The target was an HTH LytTR-type domain-containing protein from Spirosomataceae, possibly represented here by a single domain. The binder, a 116-residue nanobody, addressed a site built from β-strands and adjoining loops. All structures and binding outcomes described here were computational predictions, not measurements.

Target sequence: MKSMETIKLGGRMVAQPHDLIALKADMNYTTIIFRNGTRKIVATTLKKLEQRLEPFGFYRTHKNAMVNVDDVKGLVRRGNCVSVTLKNKQQFEVSRRRLEALEVLLQK

Starting nanobody sequence: QVQLQESGGGLVQAGGSLRLSCVASGRTASDYFDVWFRQAPGKERKFVAAIDPGGTQYAESVKGRFTISRDNAKNTVHLQMNSLKPEDTAVYYCHSEHTLTGDSYWGKGTQVTVSS

Backbone model:
């Protein structure tokens, strides 16, 4: 079943995509944020993880952030800056280049 | 306002042990993802170990030798380093990230030198 499908995250770590809510790039590493609130750090680049996760409804909002669209509650605008707010209240930046496509995705 | 201070580094012979501490002020430990990184001269900082309420994680090169732990009452993160190797020589940095805001903080580092 595709819903039971796992992807590689880095090292020996695998996960089902629906267990993940967001990913952040920091220096040489990516922090992976799970639905249960835990974090894991991997050396795999956000670009590589984007390729693996995009088919499962993930969207790269910023050079340093990617979110599970199913977990987005809305957008918050503060001056010229836009962030997504997830259902768990975490916020991630949205670059200007990525905003229009994200707005379309959120409207369906 | 969060400040991190590492201690416990030093010079040790290969096969020996050290225990690093990172004292955090201005925070509660429950809202933070705490990470140890290390940096050898002229190299990039590398991940060593991480801890949050959901558990621990280790770099492959330190698994079975290093143990990360957290003492919430003292607002302190520890790194127990056993079976030390010359390759473990580096400045060890404590890093802390607020899980909701993403605000992050770095300590100044503590030197660990492992002689052969």
């Amino acid at each position: 079943m595709k819903s039971m499908e796992t992807i590689k995250l880095g090292g020996r770590m695998v996960a089902q995509p629906h267990d993940l809510i967001a990913l952040k790039a920091d220096m040489n590493y990516t922090t992976i944020i799970f639905r249960n609130g835990t974090r894991k750090i991997v050396a795999t680049t956000l670009k590589k993880l984007e390729q693996r996760l995009e088919p499962f409804g993930f969207y790269r909002t910023h050079k340093n952030a990617m979110v599970n669209v199913d977990d987005v509650k809305g957008l918050v605008r503060r001056g010229n800056c836009v962030s997504v707010t997830l259902k768990n209240k975490q916020q991630f930046e949205v670059s200007r280049r990525r905003l229009e496509a994200l707005e379309v995705l959120l409207q369906k | 306002q969060v400040q991190l201070q590492e201690s416990g580094g030093g010079l040790v012979q290969a096969g020996g042990s050290l225990r690093l501490s990172c004292v955090a002020s201005g925070r509660t430990a429950s809202d933070y993802f705490d990470v140890w990184f290390r940096q050898a001269p002229g190299k990039e900082r590398k991940f060593v170990a991480a801890i949050d309420p959901g558990g621990t994680q280790y770099a492959e090169s330190v698994k079975g030798r290093f143990t990360i732990s957290r003492d919430n009452a003292k607002n302190t993160v520890h790194l127990q380093m056993n079976s030390l190797k010359p390759e473990d020589t580096a400045v060890y940095y404590c890093h802390s990230e607020h899980t909701l805001t993403g605000d992050s903080y770095w300590g100044k580092g503590t030197q660990v030198t492992v002689s052969s």

Residues were numbered sequentially along each chain, without an antibody numbering scheme. The target site included the basic Lys24, Arg39, Lys40 and Lys89, the acidic Asp26, and the hydrophobic Met27, Tyr29 and Ile41. A script chose the nanobody substitutions, and each step was built on and compared with the best design so far.

Step 1 combined Ala50→Glu in CDR2 with Gly102→Met in CDR3. Ala50 had no steady target contact, and Gly102 only grazed target Lys24. The variant was expected to be a much weaker binder and was discarded. No reliable binding pose emerged, so new contacts could not be assigned; either larger side chain may have lacked room.

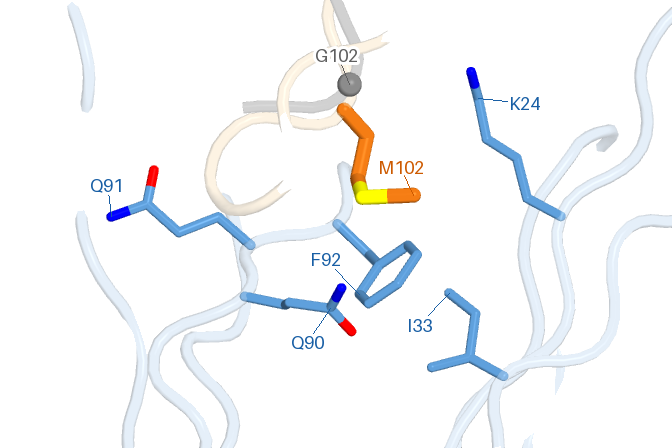
Gly102→Met near target Lys24, Gln90 and Gln91, with the old side chain in gray, the new one in orange and target residues in blue. These views use one predicted model apiece and draw its polar contacts as dashes; only those that persist from model to model count as bonds in the text.

Step 2 introduced Thr99→Ile and Leu100→Tyr in CDR3. Thr99 lay against target Arg39 and hydrogen-bonded to it through its own backbone, while Leu100 rested on target Lys89 and Gln90. Predicted affinity was essentially unchanged, and neither substitution was kept. Ile99 reproduced both interactions, suggesting that the threonine hydroxyl was dispensable. Tyr100 retained only the Lys89 contact, and binder Gln57 stopped packing against target Ile41.

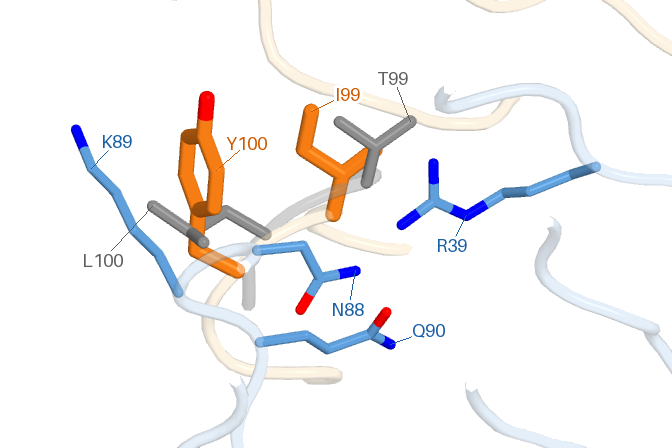
Thr99→Ile and Leu100→Tyr beside target Arg39, Lys89 and Gln90.

In step 3, Leu100→Asp and Gly102→Asp replaced the leucine lying on target Lys89 and Gln90 and the glycine at the edge of target Lys24. This design was predicted to bind more weakly and was dropped. Asp102 formed salt bridges with target Lys24 and Arg39, but Asp100 made no lasting contact. The new ion pairs may not have repaid the lost packing and the cost of stripping water from charged groups.

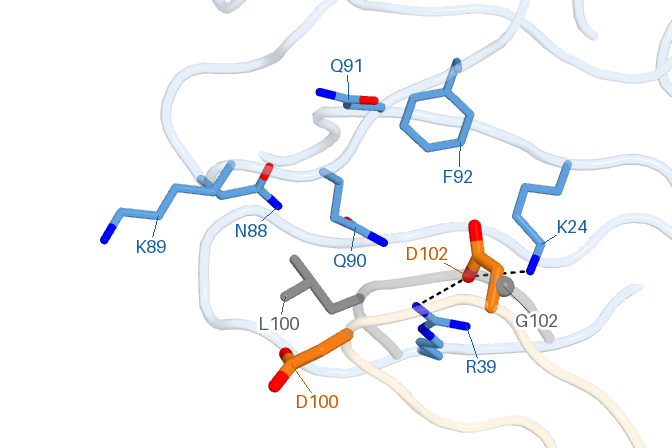
Leu100→Asp and Gly102→Asp with target Lys24, Arg39, Lys89 and Gln90.

Step 4 paired His98→Asp, at a CDR3 position with no consistent contact, with Thr99→His, at the backbone link to target Arg39. The modelled interface was about as good as before, so the starting design stayed. Asp98 only brushed Arg39. His99 kept the threonine's interactions and added a backbone hydrogen bond to target Gln90, and binder Phe33 reached target Thr31, all without net benefit.

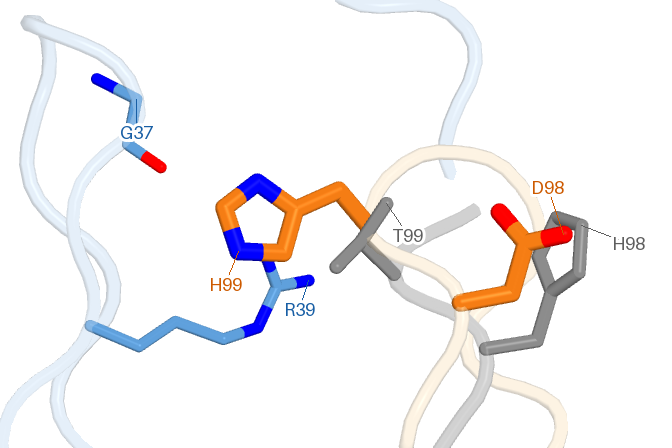
His98→Asp and Thr99→His near target Gly37 and Arg39.

Step 5 tested Phe33→Pro in CDR1 together with Thr99→Ile. Phe33 had packed against target Arg39 and Ile41, and Thr99 had also engaged Arg39. Predicted affinity fell sharply, and the pair was rejected. The complex could not be modelled with confidence. Because Ile99 had been tolerated in step 2, proline was the likelier cause, removing an aromatic surface while constraining the backbone.

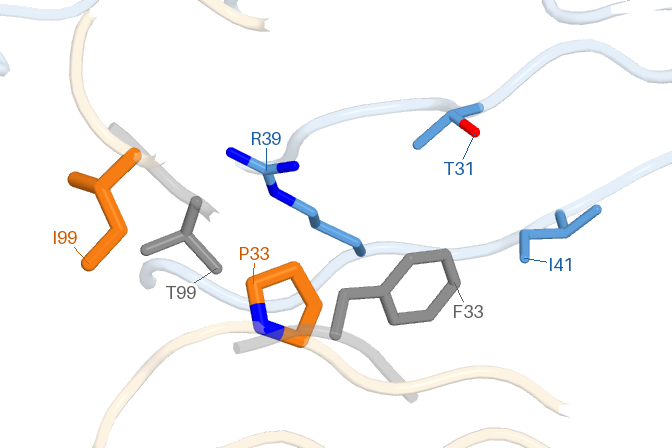
Phe33→Pro and Thr99→Ile with target Thr31, Arg39 and Ile41.

Step 6 brought together Leu100→Tyr and Ser104→Leu in CDR3. Leu100 covered target Lys89 and Gln90, whereas Ser104 had no regular partner. The variant was predicted to bind more tightly and became the best design so far. Tyr100 leaned on Lys89 and made a main-chain hydrogen bond with target Gln91, and Leu104 lightly touched target Asp26. Tyr100 had brought no gain in step 2, so Leu104 or the combination may have mattered.

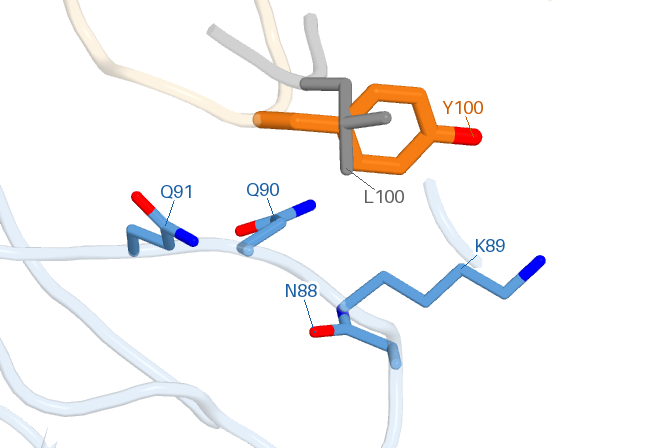
Leu100→Tyr beside target Asn88, Lys89, Gln90 and Gln91.

Step 7 made Pro53→Ser in CDR2 and Asp103→Gln in CDR3. Pro53 had no persistent target contact, and Asp103 just reached target Lys24. Predicted affinity increased, and both substitutions were carried forward. Ser53 skimmed target Thr38, Gln103 had no steady partner, and binder Asp52 now packed against Thr38. Removing the proline may have let CDR2 settle closer, although the two effects were not separated.

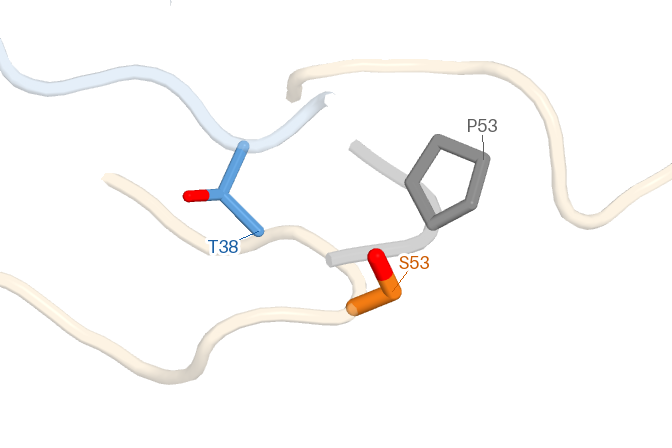
Pro53→Ser next to target Thr38.

Step 8 applied Tyr100→Leu and Thr101→Leu. In the best design so far, Tyr100 only grazed target Asn88 and Gln90, and Thr101 made no stable contact. The result was expected to be an equally good binder and was not adopted. Leu100 packed against target Lys89 and Gln90 and shared a main-chain hydrogen bond with target Gln91, which Leu101 brushed; binder Asp52 lost its packing on target Thr38. Leucine and tyrosine thus appeared similarly acceptable at position 100.

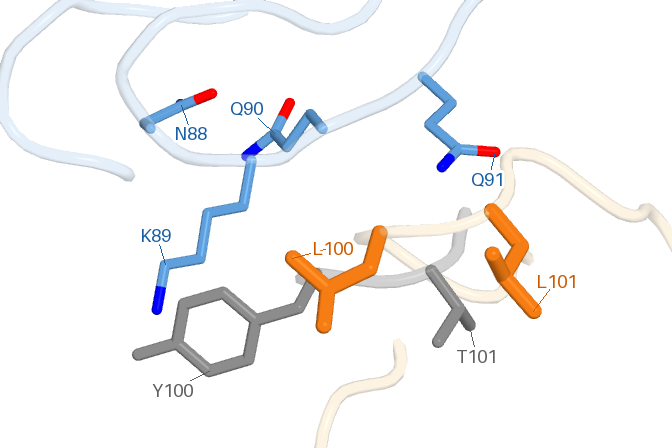
Tyr100→Leu and Thr101→Leu along target Asn88 to Gln91.

Step 9 combined Glu97→Tyr and Leu104→Lys in CDR3. Glu97 formed salt bridges with target Lys24 and Arg39 and also packed against the latter, while Leu104 sat at the fringe of target Asp26. The modelled interface deteriorated severely, and the variant was set aside. Tyr97 made only glancing contacts, although Lys104 packed against Lys24 and Asp26 and formed a salt bridge with Asp26. Binder Asp52 lost its packing on target Thr38, and binder Gly102 its backbone hydrogen bond to Lys24. Replacing a carboxylate between two basic residues, while adding a positive charge nearby, probably spoiled the charge balance.

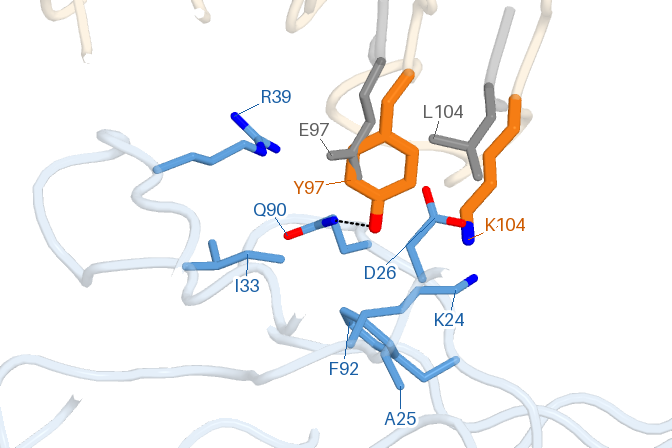
Glu97→Tyr and Leu104→Lys among target Lys24, Asp26 and Arg39.

In step 10, Gly54→Lys altered a CDR2 residue in slight contact with target Thr38, and Thr99→Tyr altered the one holding target Arg39. Predicted affinity hardly moved, and neither was retained. Lys54 lay against target Gly37, and Tyr99 preserved the Arg39 interactions while extending to target Gln90. Binder Tyr100 gained a main-chain hydrogen bond with target Gln91, but binder Asp52 no longer packed on Thr38, so gains and losses may have cancelled.

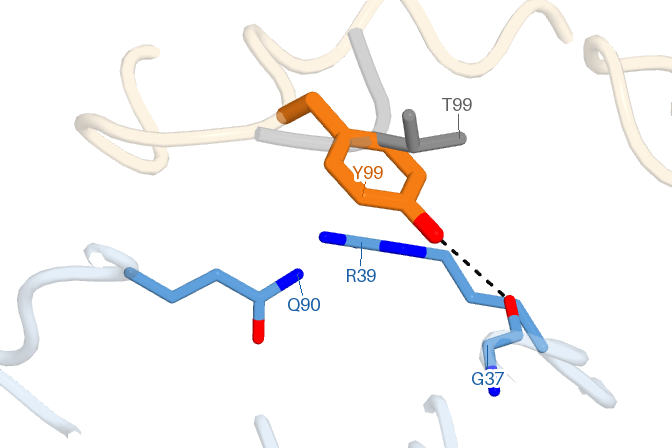
Thr99→Tyr with target Gly37, Arg39 and Gln90.

Step 11 introduced Gly54→Glu and Gln57→Met in CDR2. Gly54 was marginally in touch with target Thr38, and Gln57 hydrogen-bonded to the backbone of target Ile41. The design was predicted to bind far more weakly and was discarded. Met57 packed against target Lys40 and Ile41 but could not supply the hydrogen bond, and Glu54 only brushed target Gly37. Binder Asp52 also lost both its Thr38 packing and its hydrogen bond to the backbone of target Arg39. Losing both polar anchors on this strand was a plausible explanation, whichever substitution was responsible.

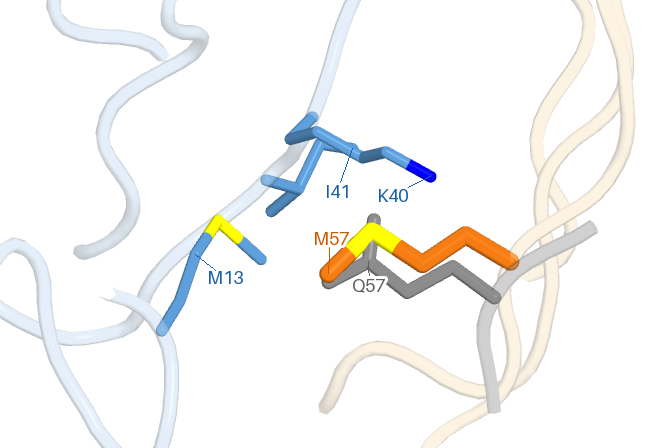
Gln57→Met near target Met13, Lys40 and Ile41.

Step 12 paired Ser53→Tyr with His95→Arg at the base of CDR3. Ser53 had skimmed target Thr38, and His95 had hydrogen-bonded to target Asp26. The modelled interface improved, making this the best design so far. Arg95 formed a salt bridge with Asp26, while Tyr53 packed against Thr38 and hydrogen-bonded to the backbone of target Asn36. These gains apparently outweighed the loss of binder Phe37 packing on target Tyr29, binder Thr99 packing on target Arg39, and the backbone hydrogen bond from binder Gly102 to target Lys24.

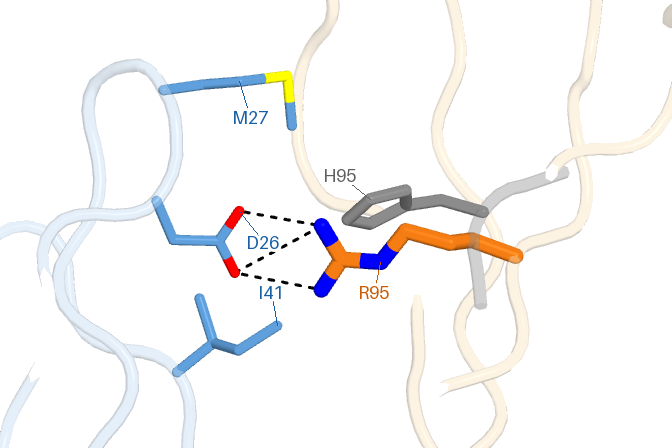
His95→Arg with target Asp26, Met27 and Ile41.

Step 13 tested His98→Glu and Gly102→Asn. Both original residues lightly touched target Arg39, and Gly102 also grazed target Lys24 and Gln90. The variant was predicted to bind about as tightly and was not kept. Glu98 remained peripheral, Asn102 hydrogen-bonded to Arg39, and binder Thr99 regained its Arg39 packing and added a backbone hydrogen bond to Gln90. The contacts did not explain why no gain followed.

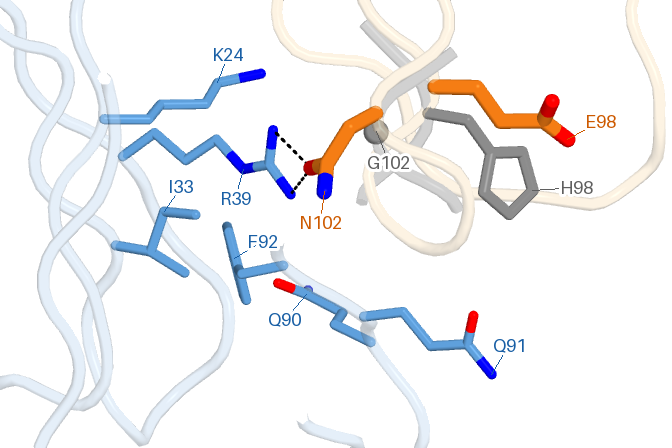
His98→Glu and Gly102→Asn near target Lys24, Arg39 and Gln90.

Step 14 made Asp52→Glu and Thr99→Met. Asp52 packed against target Thr38 and hydrogen-bonded to the backbone of target Arg39, the residue that Thr99 held through its own backbone. Predicted affinity decreased, and both were rejected. All these contacts survived; Met99 added a backbone hydrogen bond to target Gln90, and binder Gln57 packed against target Ile41. No lost contact accounted for the decline, although the longer, more flexible side chains may have been costlier to hold in place.

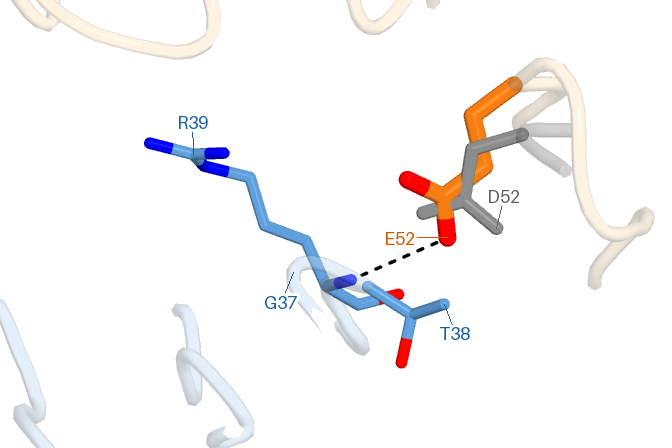
Asp52→Glu beside target Gly37, Thr38 and Arg39.

Step 15 applied Tyr53→Ser and Thr56→Val in CDR2. Tyr53 engaged target Asn36 and Thr38, while Thr56 just reached target Lys40. The modelled interface was of similar quality, and the best design so far stood. Ser53 kept only a light touch on Thr38, and Val56 had no steady contact. That the tyrosine could be spared suggested Arg95 had contributed more in step 12, unless Val56 compensated here.

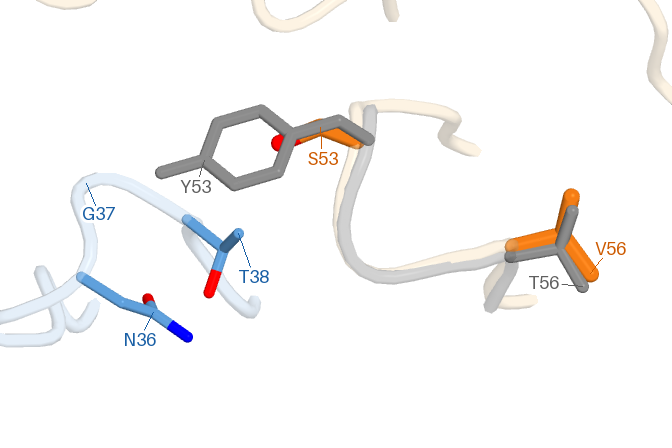
Tyr53→Ser and Thr56→Val by target Asn36, Gly37 and Thr38.

Step 16 combined Phe33→Ala with Thr101→Asn. Phe33 rested on target Arg39 and Ile41, and Thr101 grazed target Gln90. This variant was expected to be a weaker binder and was dropped. Neither new residue maintained a target contact, although binder Phe37 regained its packing on target Tyr29. The space vacated by the aromatic ring was probably the greater loss.

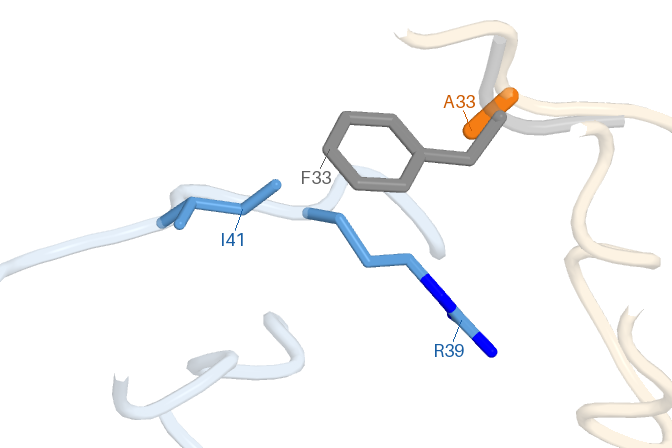
Phe33→Ala opposite target Arg39 and Ile41.

Step 17 introduced Phe33→Met and Thr99→Val, changing the ring that spanned target Arg39 and Ile41 and the residue whose backbone bound Arg39. Predicted affinity declined, and neither was adopted. Met33 reached Arg39 but not Ile41, while Val99 kept the backbone hydrogen bond and added one to target Gln90. Binder Phe37 and Gln57 gained packing on target Tyr29 and Ile41, respectively, but binder Glu97 came close to the like-charged target Asp26. As in steps 5 and 16, the likeliest reason was the missing phenylalanine.

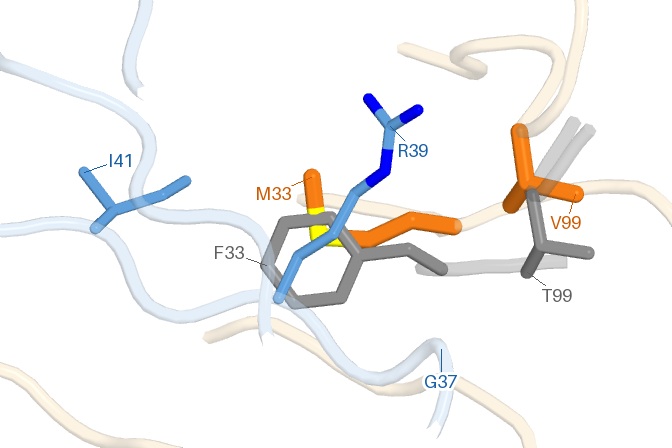
Phe33→Met and Thr99→Val with target Gly37, Arg39 and Ile41.

The best design overall came from step 12 and carried Pro53→Tyr, His95→Arg, Leu100→Tyr, Asp103→Gln and Ser104→Leu. It had a confidently modelled interface and was predicted to bind far more tightly than the starting nanobody.

Final nanobody sequence: QVQLQESGGGLVQAGGSLRLSCVASGRTASDYFDVWFRQAPGKERKFVAAIDYGGTQYAESVKGRFTISRDNAKNTVHLQMNSLKPEDTAVYYCRSEHTYTGQLYWGKGTQVTVSS

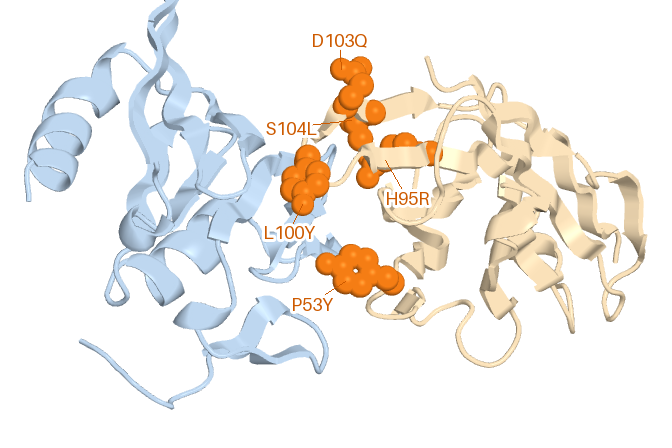
The final complex, with the target in pale blue, the nanobody in pale orange and side chains differing from the start as orange spheres.

Taken together, and allowing that substitutions were always tested in pairs, the predictions favored an aromatic ring at binder position 33 across target Arg39 and Ile41. They also favored matched charges, with binder Glu97 between target Lys24 and Arg39 and binder Arg95 against target Asp26, and the polar binder residues Asp52 and Gln57 hydrogen-bonded to the backbone of target Arg39 and Ile41. The rest of the interface was never varied: binder Phe37, Arg45 and Trp106 packed on target Met27, Phe47 on target Tyr29 and Ile41, and Val35 on Ile41, while Glu44 hydrogen-bonded to target Asn28.

Binder position 99, which bonded through its backbone, tolerated isoleucine, histidine and tyrosine; position 100 accepted leucine or tyrosine, and position 53 serine or tyrosine. The predictions argued against replacing Phe33, Glu97 or Gln57, and against the pairings of Glu50 with Met102, Glu52 with Met99, and Asp100 with Asp102. Extra salt bridges or hydrogen bonds did not reliably raise predicted affinity, particularly when an established contact was given up alongside them.